# Editing a minibinder against an RNA polymerase alpha C-terminal domain protein

The target was a *Sphingobium chungbukense* protein containing an RNA polymerase alpha subunit C-terminal domain, and the sequence used may represent only part of it. The site spanned several helices and adjoining loops, where basic and polar side chains mixed with hydrophobic ones.

Target sequence: MAAALRGDGLSFVQVGKRMGCSATRAVQLVERHRMRASEVTDFDLNTPIHKISREVLPVRVKNALINISPRSMDVTLSDVLSLTDAELLRSYNLGRVGLSEIKDAIDQALSRSALT

Starting binder, 94 residues: MSLAEEAFEEAYELAEEKPPGAEDVELTEEQAERARELAEKFTNEDLEEAQEILFDLMLEVYEKYGEIERGQKFVDFLKNLYNIVAKVAEEQEQ

Predicted structure:
């Protein structure tokens, strides 16, 4: 019954059920630490933004870019270069601070490429 | 445990009580209204924490289930929930 469903798309529902308890919260905290530890500050224009350190690109900025890009979770800074400032500023909760953070991240990625 | 984490866990449990078919992973208008009402009770620090939790959940679902339709729909559900929280946060900063 439950074991047979775990191997299919319905196992997604069973994982979601476990997320509602205190043990599930402990797992979430462990996953947050894992994901943050795997984030990089040494990135290029082709690095997916979800892998870039959130100290460089805050979660608000990452989500804004994910929402506006047709590549969604796979969006890179290279994809962002094809967008105008006006297109970026239409994104919810980005603002001029978020735009500045995007431009700083692009400059950082370009500086890394110059060193390689 | 912060108030944001407690309220988010409660909303997540409500989603589990309505077992998902394809249409059940979309936010209903009633669920969206309740999520907004709960978010309006948060401090700005709690709203930021909730946004980070939702982002981490979206990424986890994407990594594990992003290749299947149900996983993609759950990412969309989490994106919509994130946008409600983010809109409340923007309104409180004004």

Initially, binder helix 3 laid F55 against target H50, V59, K62 and N63, and L59 against target M35, H50 and M73, while its D56 formed salt bridges with target R32 and R54. Helix 4 reached target N63, N67 and Y92, and helix 1 touched target R25.

All structures and binding effects were computed, and none was tested experimentally. Edits always refer to binder residues. Each mutant was built on and compared with the best design so far, called the reference, which was at first the starting binder.

## 1. E13K+F55M

The E13K+F55M mutant was predicted to bind far less strongly than the reference. Binder E13, in helix 1, had no stable contact, whereas F55 had rested on target H50, V59, K62 and N63. The mutant could not be placed reliably, leaving its contacts unknown.

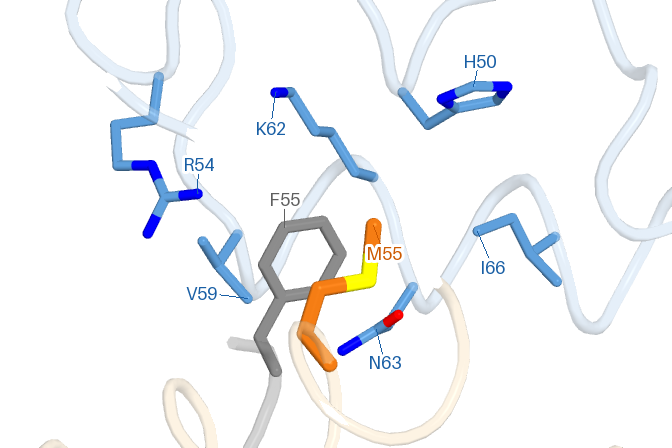
F55M near target H50, V59, K62 and N63, with the old side chain gray, the new one orange and target residues blue. In every panel, a dashed line is a polar contact in that particular model; the text goes by what most predictions agree on, which may be fewer bonds.

## 2. Y12H+F55L

The binder with Y12H+F55L was a much weaker predicted hit, again with an uncertain placement. Binder Y12 had made no lasting contact. Leucine kept position 55 hydrophobic but lacked the broad, flat face of phenylalanine, which may have mattered.

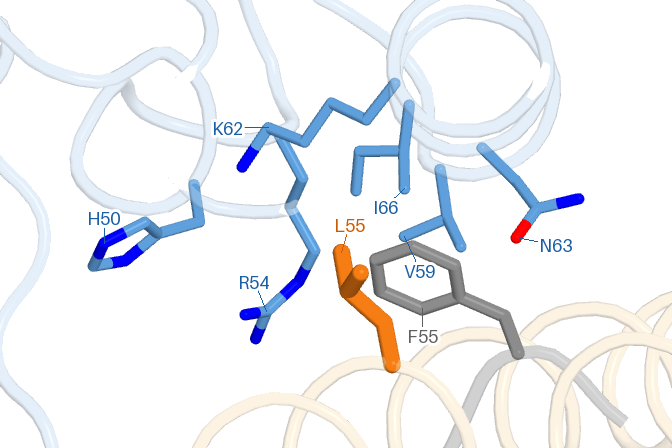
F55L beside target H50, V59, K62 and N63.

## 3. Y12H+F55M+F74Q+N83L

Modeling Y12H+F55M+F74Q+N83L suggested far poorer binding. Besides repeating earlier edits, this mutant replaced two helix 4 residues: F74, which had touched target F12, and N83, which had hydrogen-bonded to target N67. Leucine's side chain cannot form that bond, but without a dependable pose the causes were inseparable.

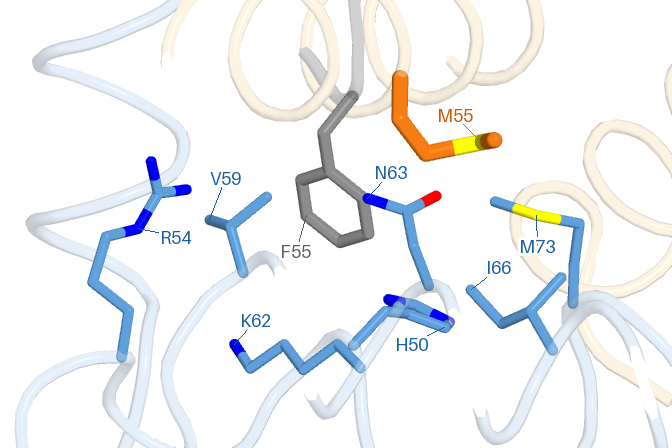
F55M laid onto the earlier pose, near target H50, V59, K62 and M73.

## 4. E9Y+F55I

In the E9Y+F55I mutant, the predicted hold on the target was far weaker, and no credible arrangement emerged. Binder E9 had only grazed target R25. Branched isoleucine fared no better than methionine or leucine at position 55, hinting that hydrophobicity alone was insufficient, although each came with other edits.

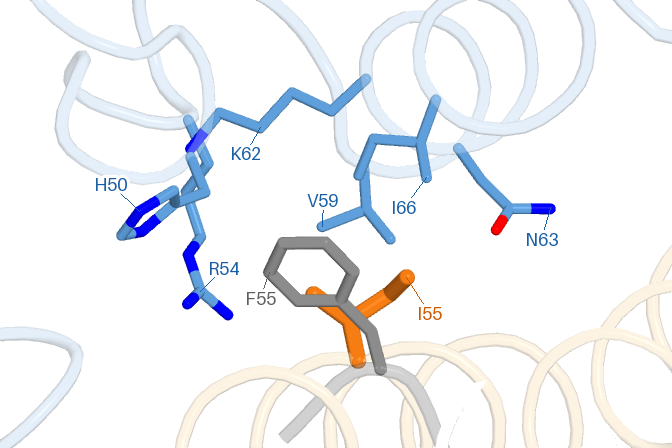
F55I among target H50, V59, K62 and N63.

## 5. I53R+M58I

With I53R+M58I in helix 3, the target was expected to find the binder about as tight a partner as before. Binder R53 brought positive charge near target R25 and R32, while I58 firmed up a marginal contact with target M73. The pose shifted, and binder D56 left target M35. Gains and losses may have cancelled, and neither edit was kept.

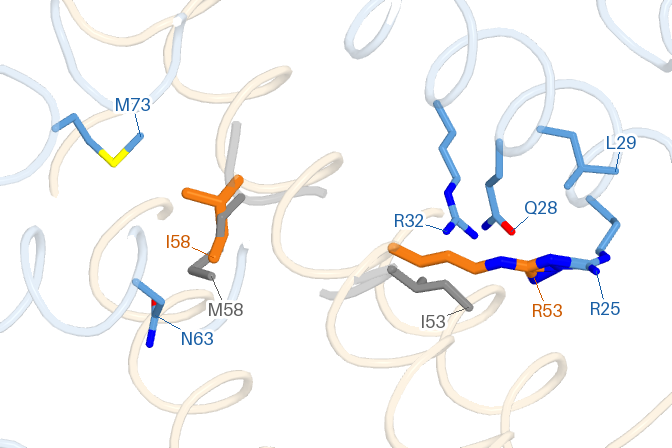
I53R and M58I with target R25, R32, N63 and M73.

## 6. L59F+K79R

The L59F+K79R mutant was predicted to bind more strongly and became the reference. Binder F59 retained target H50 and M73 and exchanged M35 for I66. In helix 4, K79 had scarcely reached the target, but R79 hydrogen-bonded to target N67 and S72 and lay against M73.

As the pose shifted, binder E60 gained a salt bridge to target R34, and binder N83 a hydrogen bond to target N63. The larger ring and arginine's extra hydrogen-bond donors both plausibly helped, but neither was tested alone.

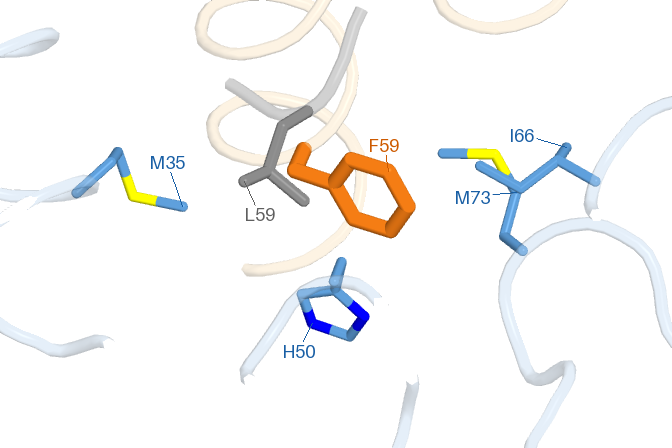
L59F with target M35, H50, I66 and M73.

## 7. E9K+Q51S+I53T+F55M

The binder carrying E9K+Q51S+I53T+F55M was a far weaker predicted hit and had no trustworthy pose. In the reference, binder E9 hydrogen-bonded to target S22, Q51 brushed target V59, and I53 rested on target R32. Losing the F55 ring and placing lysine near a basic surface were both possible causes.

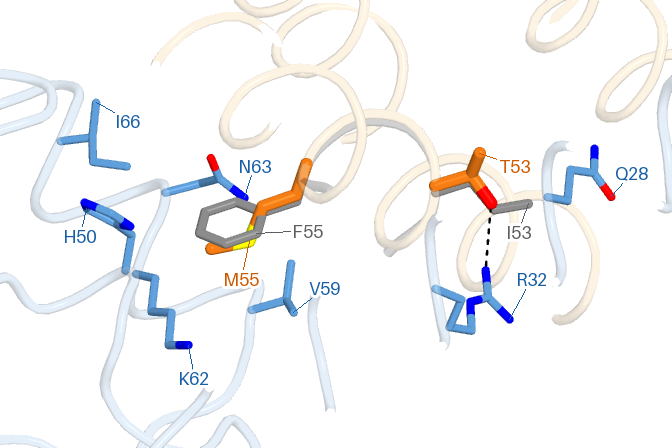
F55M and I53T near target R32, H50, V59 and K62.

## 8. D56N+E63D

The calculation for D56N+E63D suggested poorer binding. Both helix 3 acids had touched target M35, with D56 forming a salt bridge to target R54 and E63 one to target K51. Neutralizing one and shortening the other may have disrupted these pairs, though the mutant's position was too uncertain to tell.

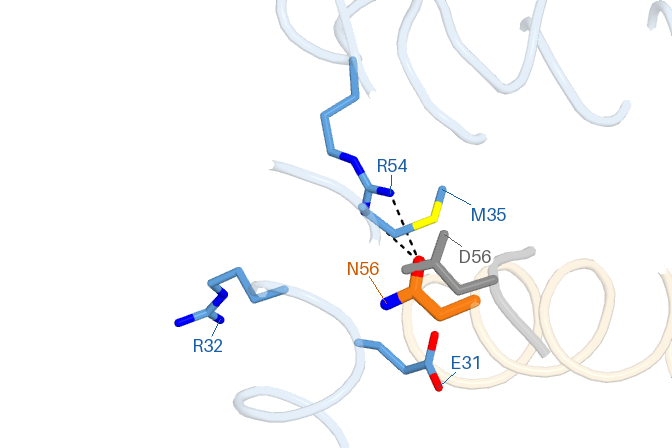
D56N beside target E31, R32, M35 and R54.

## 9. L57Q+E90F

In the L57Q+E90F mutant, the modeled hold was stronger, and both edits were carried forward. Binder position 57 made no consistent contact before or after. In helix 4, F90 lay against target Y92 as glutamate had, perhaps offering a better, aromatic partner. Binder K87 also gained a backbone hydrogen bond with Y92, while binder Y12 left target Q28. An indirect contribution from L57Q remained possible.

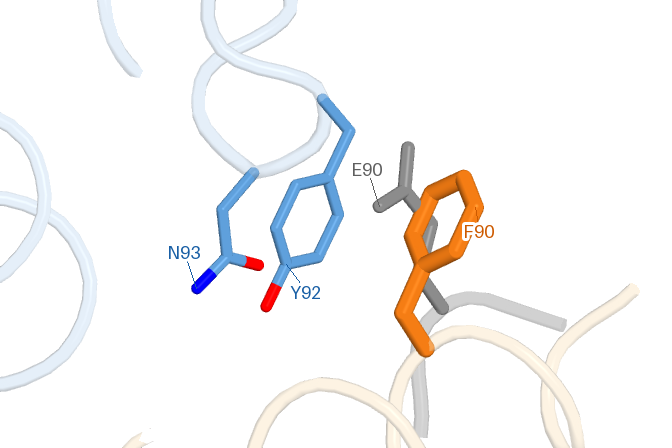
E90F beside target Y92 and N93.

## 10. E5K+E9Q+Y82L+F90L

Engineering in E5K+E9Q+Y82L+F90L was predicted to give the target a much looser partner, with no well-defined placement. The edits reversed the charge of binder E5, which had paired with target R25, and neutralized E9 beside target T24. They also removed the rings of Y82, on target V59 and N63, and F90, on target Y92. Any of these could have contributed.

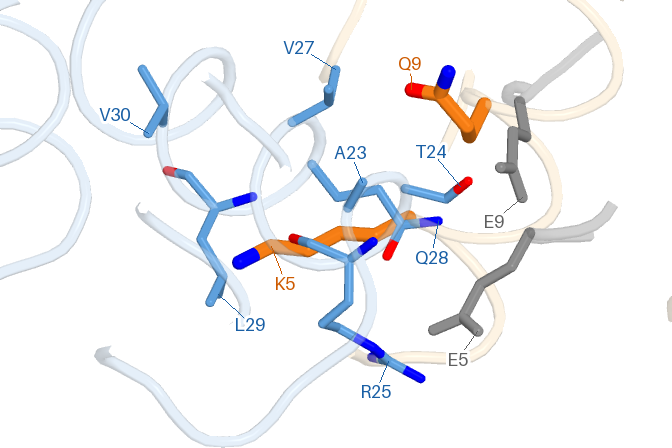
E5K and E9Q laid onto the earlier pose, near target T24, R25 and Q28.

## 11. Y12F+V25I

The Y12F+V25I mutant was predicted to bind about as strongly as the reference and was set aside. Binder Y12 had touched target V27, whereas F12 made no persistent contact, suggesting that this contact counted for little. Binder loop position 25 stayed out of the interface with either side chain.

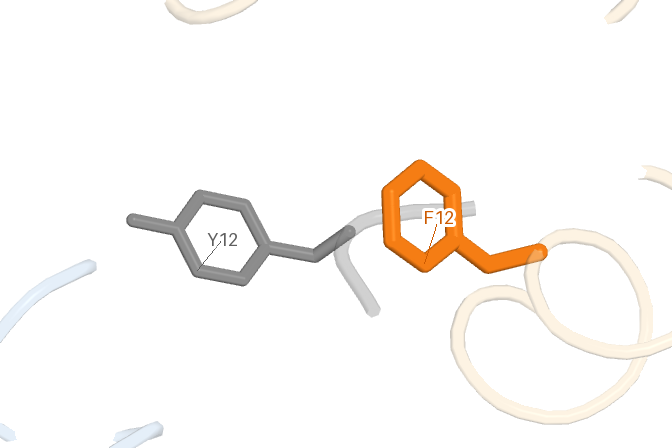
Y12F, with the old binder laid onto the new pose and no target residue close enough to draw.

## 12. Y12F+P19F+P20F+E93D

The binder with Y12F+P19F+P20F+E93D was a far stronger predicted hit and became the reference. Binder F12 now rested on target Q28 rather than V27, while the other edited positions had no stable contacts before or after. The pose shifted: binder M1 reached target R25, and binder E5 and E9 gained salt bridges to target R32 and R25, respectively.

Since Y12F had brought no gain alongside V25I, it was unlikely to suffice. Replacing the prolines may have reseated helix 1, but no mutant isolated that effect.

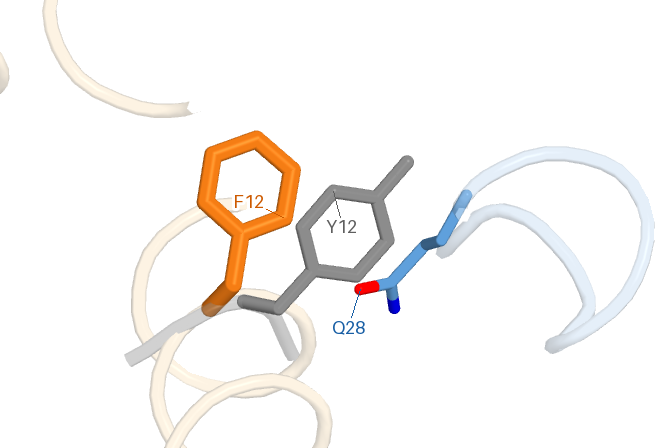
Y12F beside target Q28, with the old binder laid onto the new pose.

## 13. L27N+E60K

Evaluating L27N+E60K suggested poorer binding. Binder loop position 27 remained outside the interface. Binder E60 had sat near the like-charged target E31, and K60 touched E31 and M35 without forming a salt bridge. Meanwhile, binder E5 lost its bridge to target R25 and E9 its contacts with target Q28, although E13 gained a bridge to R25. This helix 1 rearrangement may have outweighed any relief of repulsion.

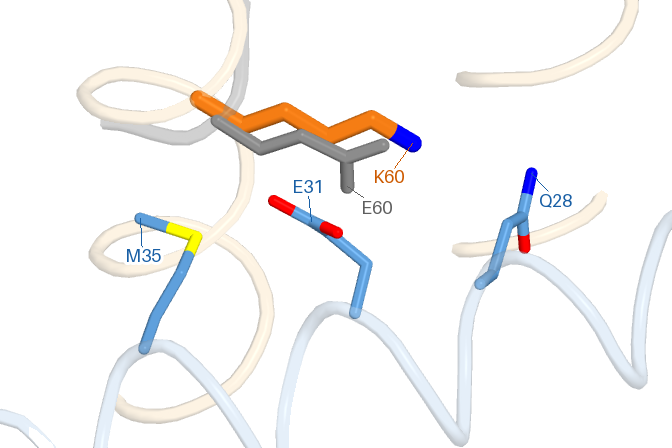
E60K near target Q28, E31 and M35.

## 14. E10W+R34H+F55Q+R79N

In the E10W+R34H+F55Q+R79N mutant, the computed hold was much weaker. Binder positions 10 and 34 made no stable contacts in either form. Binder Q55 hydrogen-bonded to the backbone of target V59 but lost H50 and I66. The shorter N79 bonded to target N63 and N67 but lost S72 and M73. The pose moved, breaking helix 1 salt bridges, and the new polar contacts apparently did not compensate.

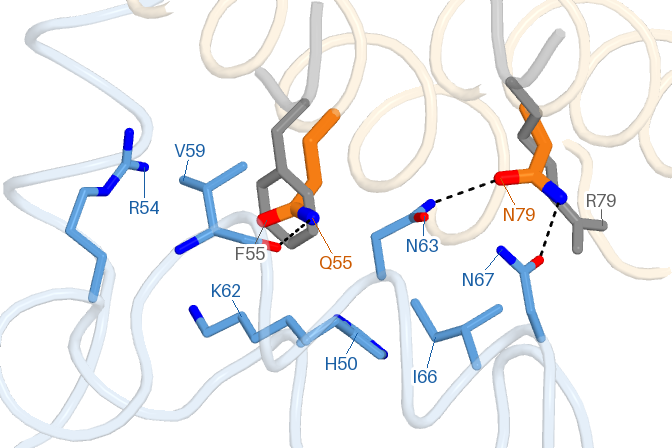
F55Q and R79N with target H50, V59, N63, I66 and N67.

## 15. E9N+F59M+K87I+F90R

With E9N+F59M+K87I+F90R, the target was expected to find the binder a far looser partner. Binder N9 hydrogen-bonded to target R32 but could not reproduce glutamate's salt bridges to R25 and R32. Binder M59 lost target I66, and I87 lost the backbone hydrogen bond with target Y92. Binder R90 bonded to that tyrosine's backbone but left target N93. The decline may have reflected several of these losses together.

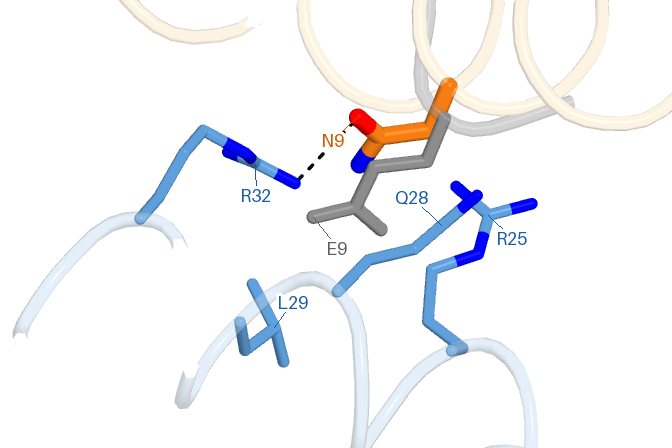
E9N beside target R25, Q28 and R32.

## 16. E5Q+Y82F

The E5Q+Y82F mutant was predicted to bind far less strongly. Binder E5 had formed salt bridges with target R25 and R32, whereas neutral Q5 only skimmed R25, and binder E9 lost its backbone hydrogen bond with target Q28. Binder F82 preserved tyrosine's contacts with target V59 and N63. The lost charge was therefore the likelier cause, although the missing hydroxyl could not be excluded.

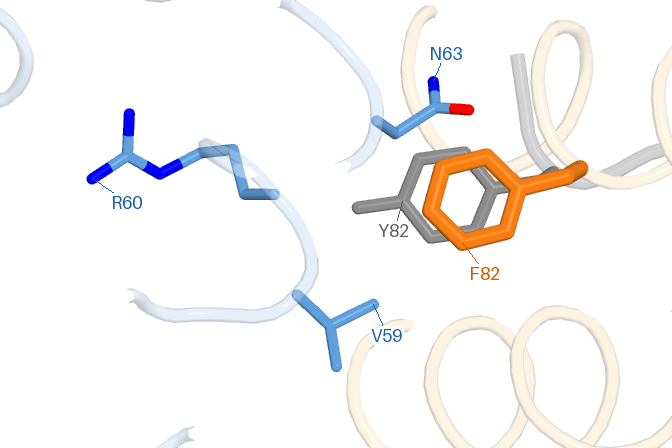
Y82F beside target V59, R60 and N63.

## What the target wanted from a binder

The best design was mutant 12, carrying Y12F+P19F+P20F+L57Q+L59F+K79R+E90F+E93D. Its interface was modeled with confidence, and its predicted binding was far better than that of the starting binder.

Final sequence: MSLAEEAFEEAFELAEEKFFGAEDVELTEEQAERARELAEKFTNEDLEEAQEILFDQMFEVYEKYGEIERGQKFVDFLRNLYNIVAKVAFEQDQ

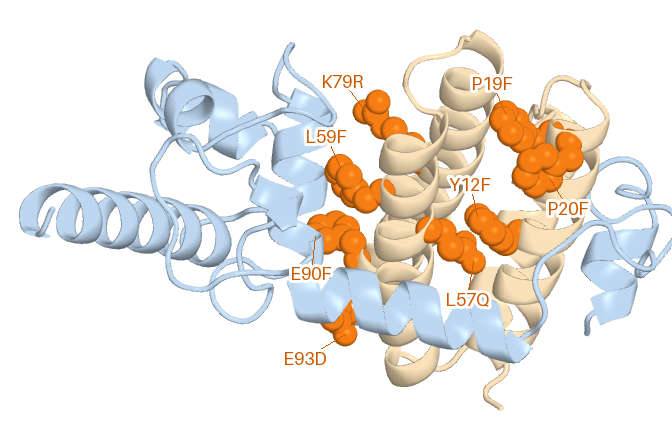
The final complex, with the target pale blue, the binder pale orange and side chains that differ from the start as orange spheres.

Because edits always came in groups, preferences at single positions remained inferences. The predictions favored phenylalanines at binder positions 55 and 59, which together covered target H50, V59, K62, I66 and M73. They also favored acids facing the target's arginines: binder E5 and E9 against R25 and R32, and binder D56 against R36 and R54. In helix 4, they favored the long hydrogen-bond donor R79 at target N67 and S72, and the aromatic F90 against target Y92, supported by binder Y82, N83 and K87.

The changes to avoid were those that recurred in, or best explained, weaker predicted binding: replacing the ring at binder position 55, 59 or 90, neutralizing or reversing the acids at positions 5 and 9, neutralizing D56, and giving up the reach of R79.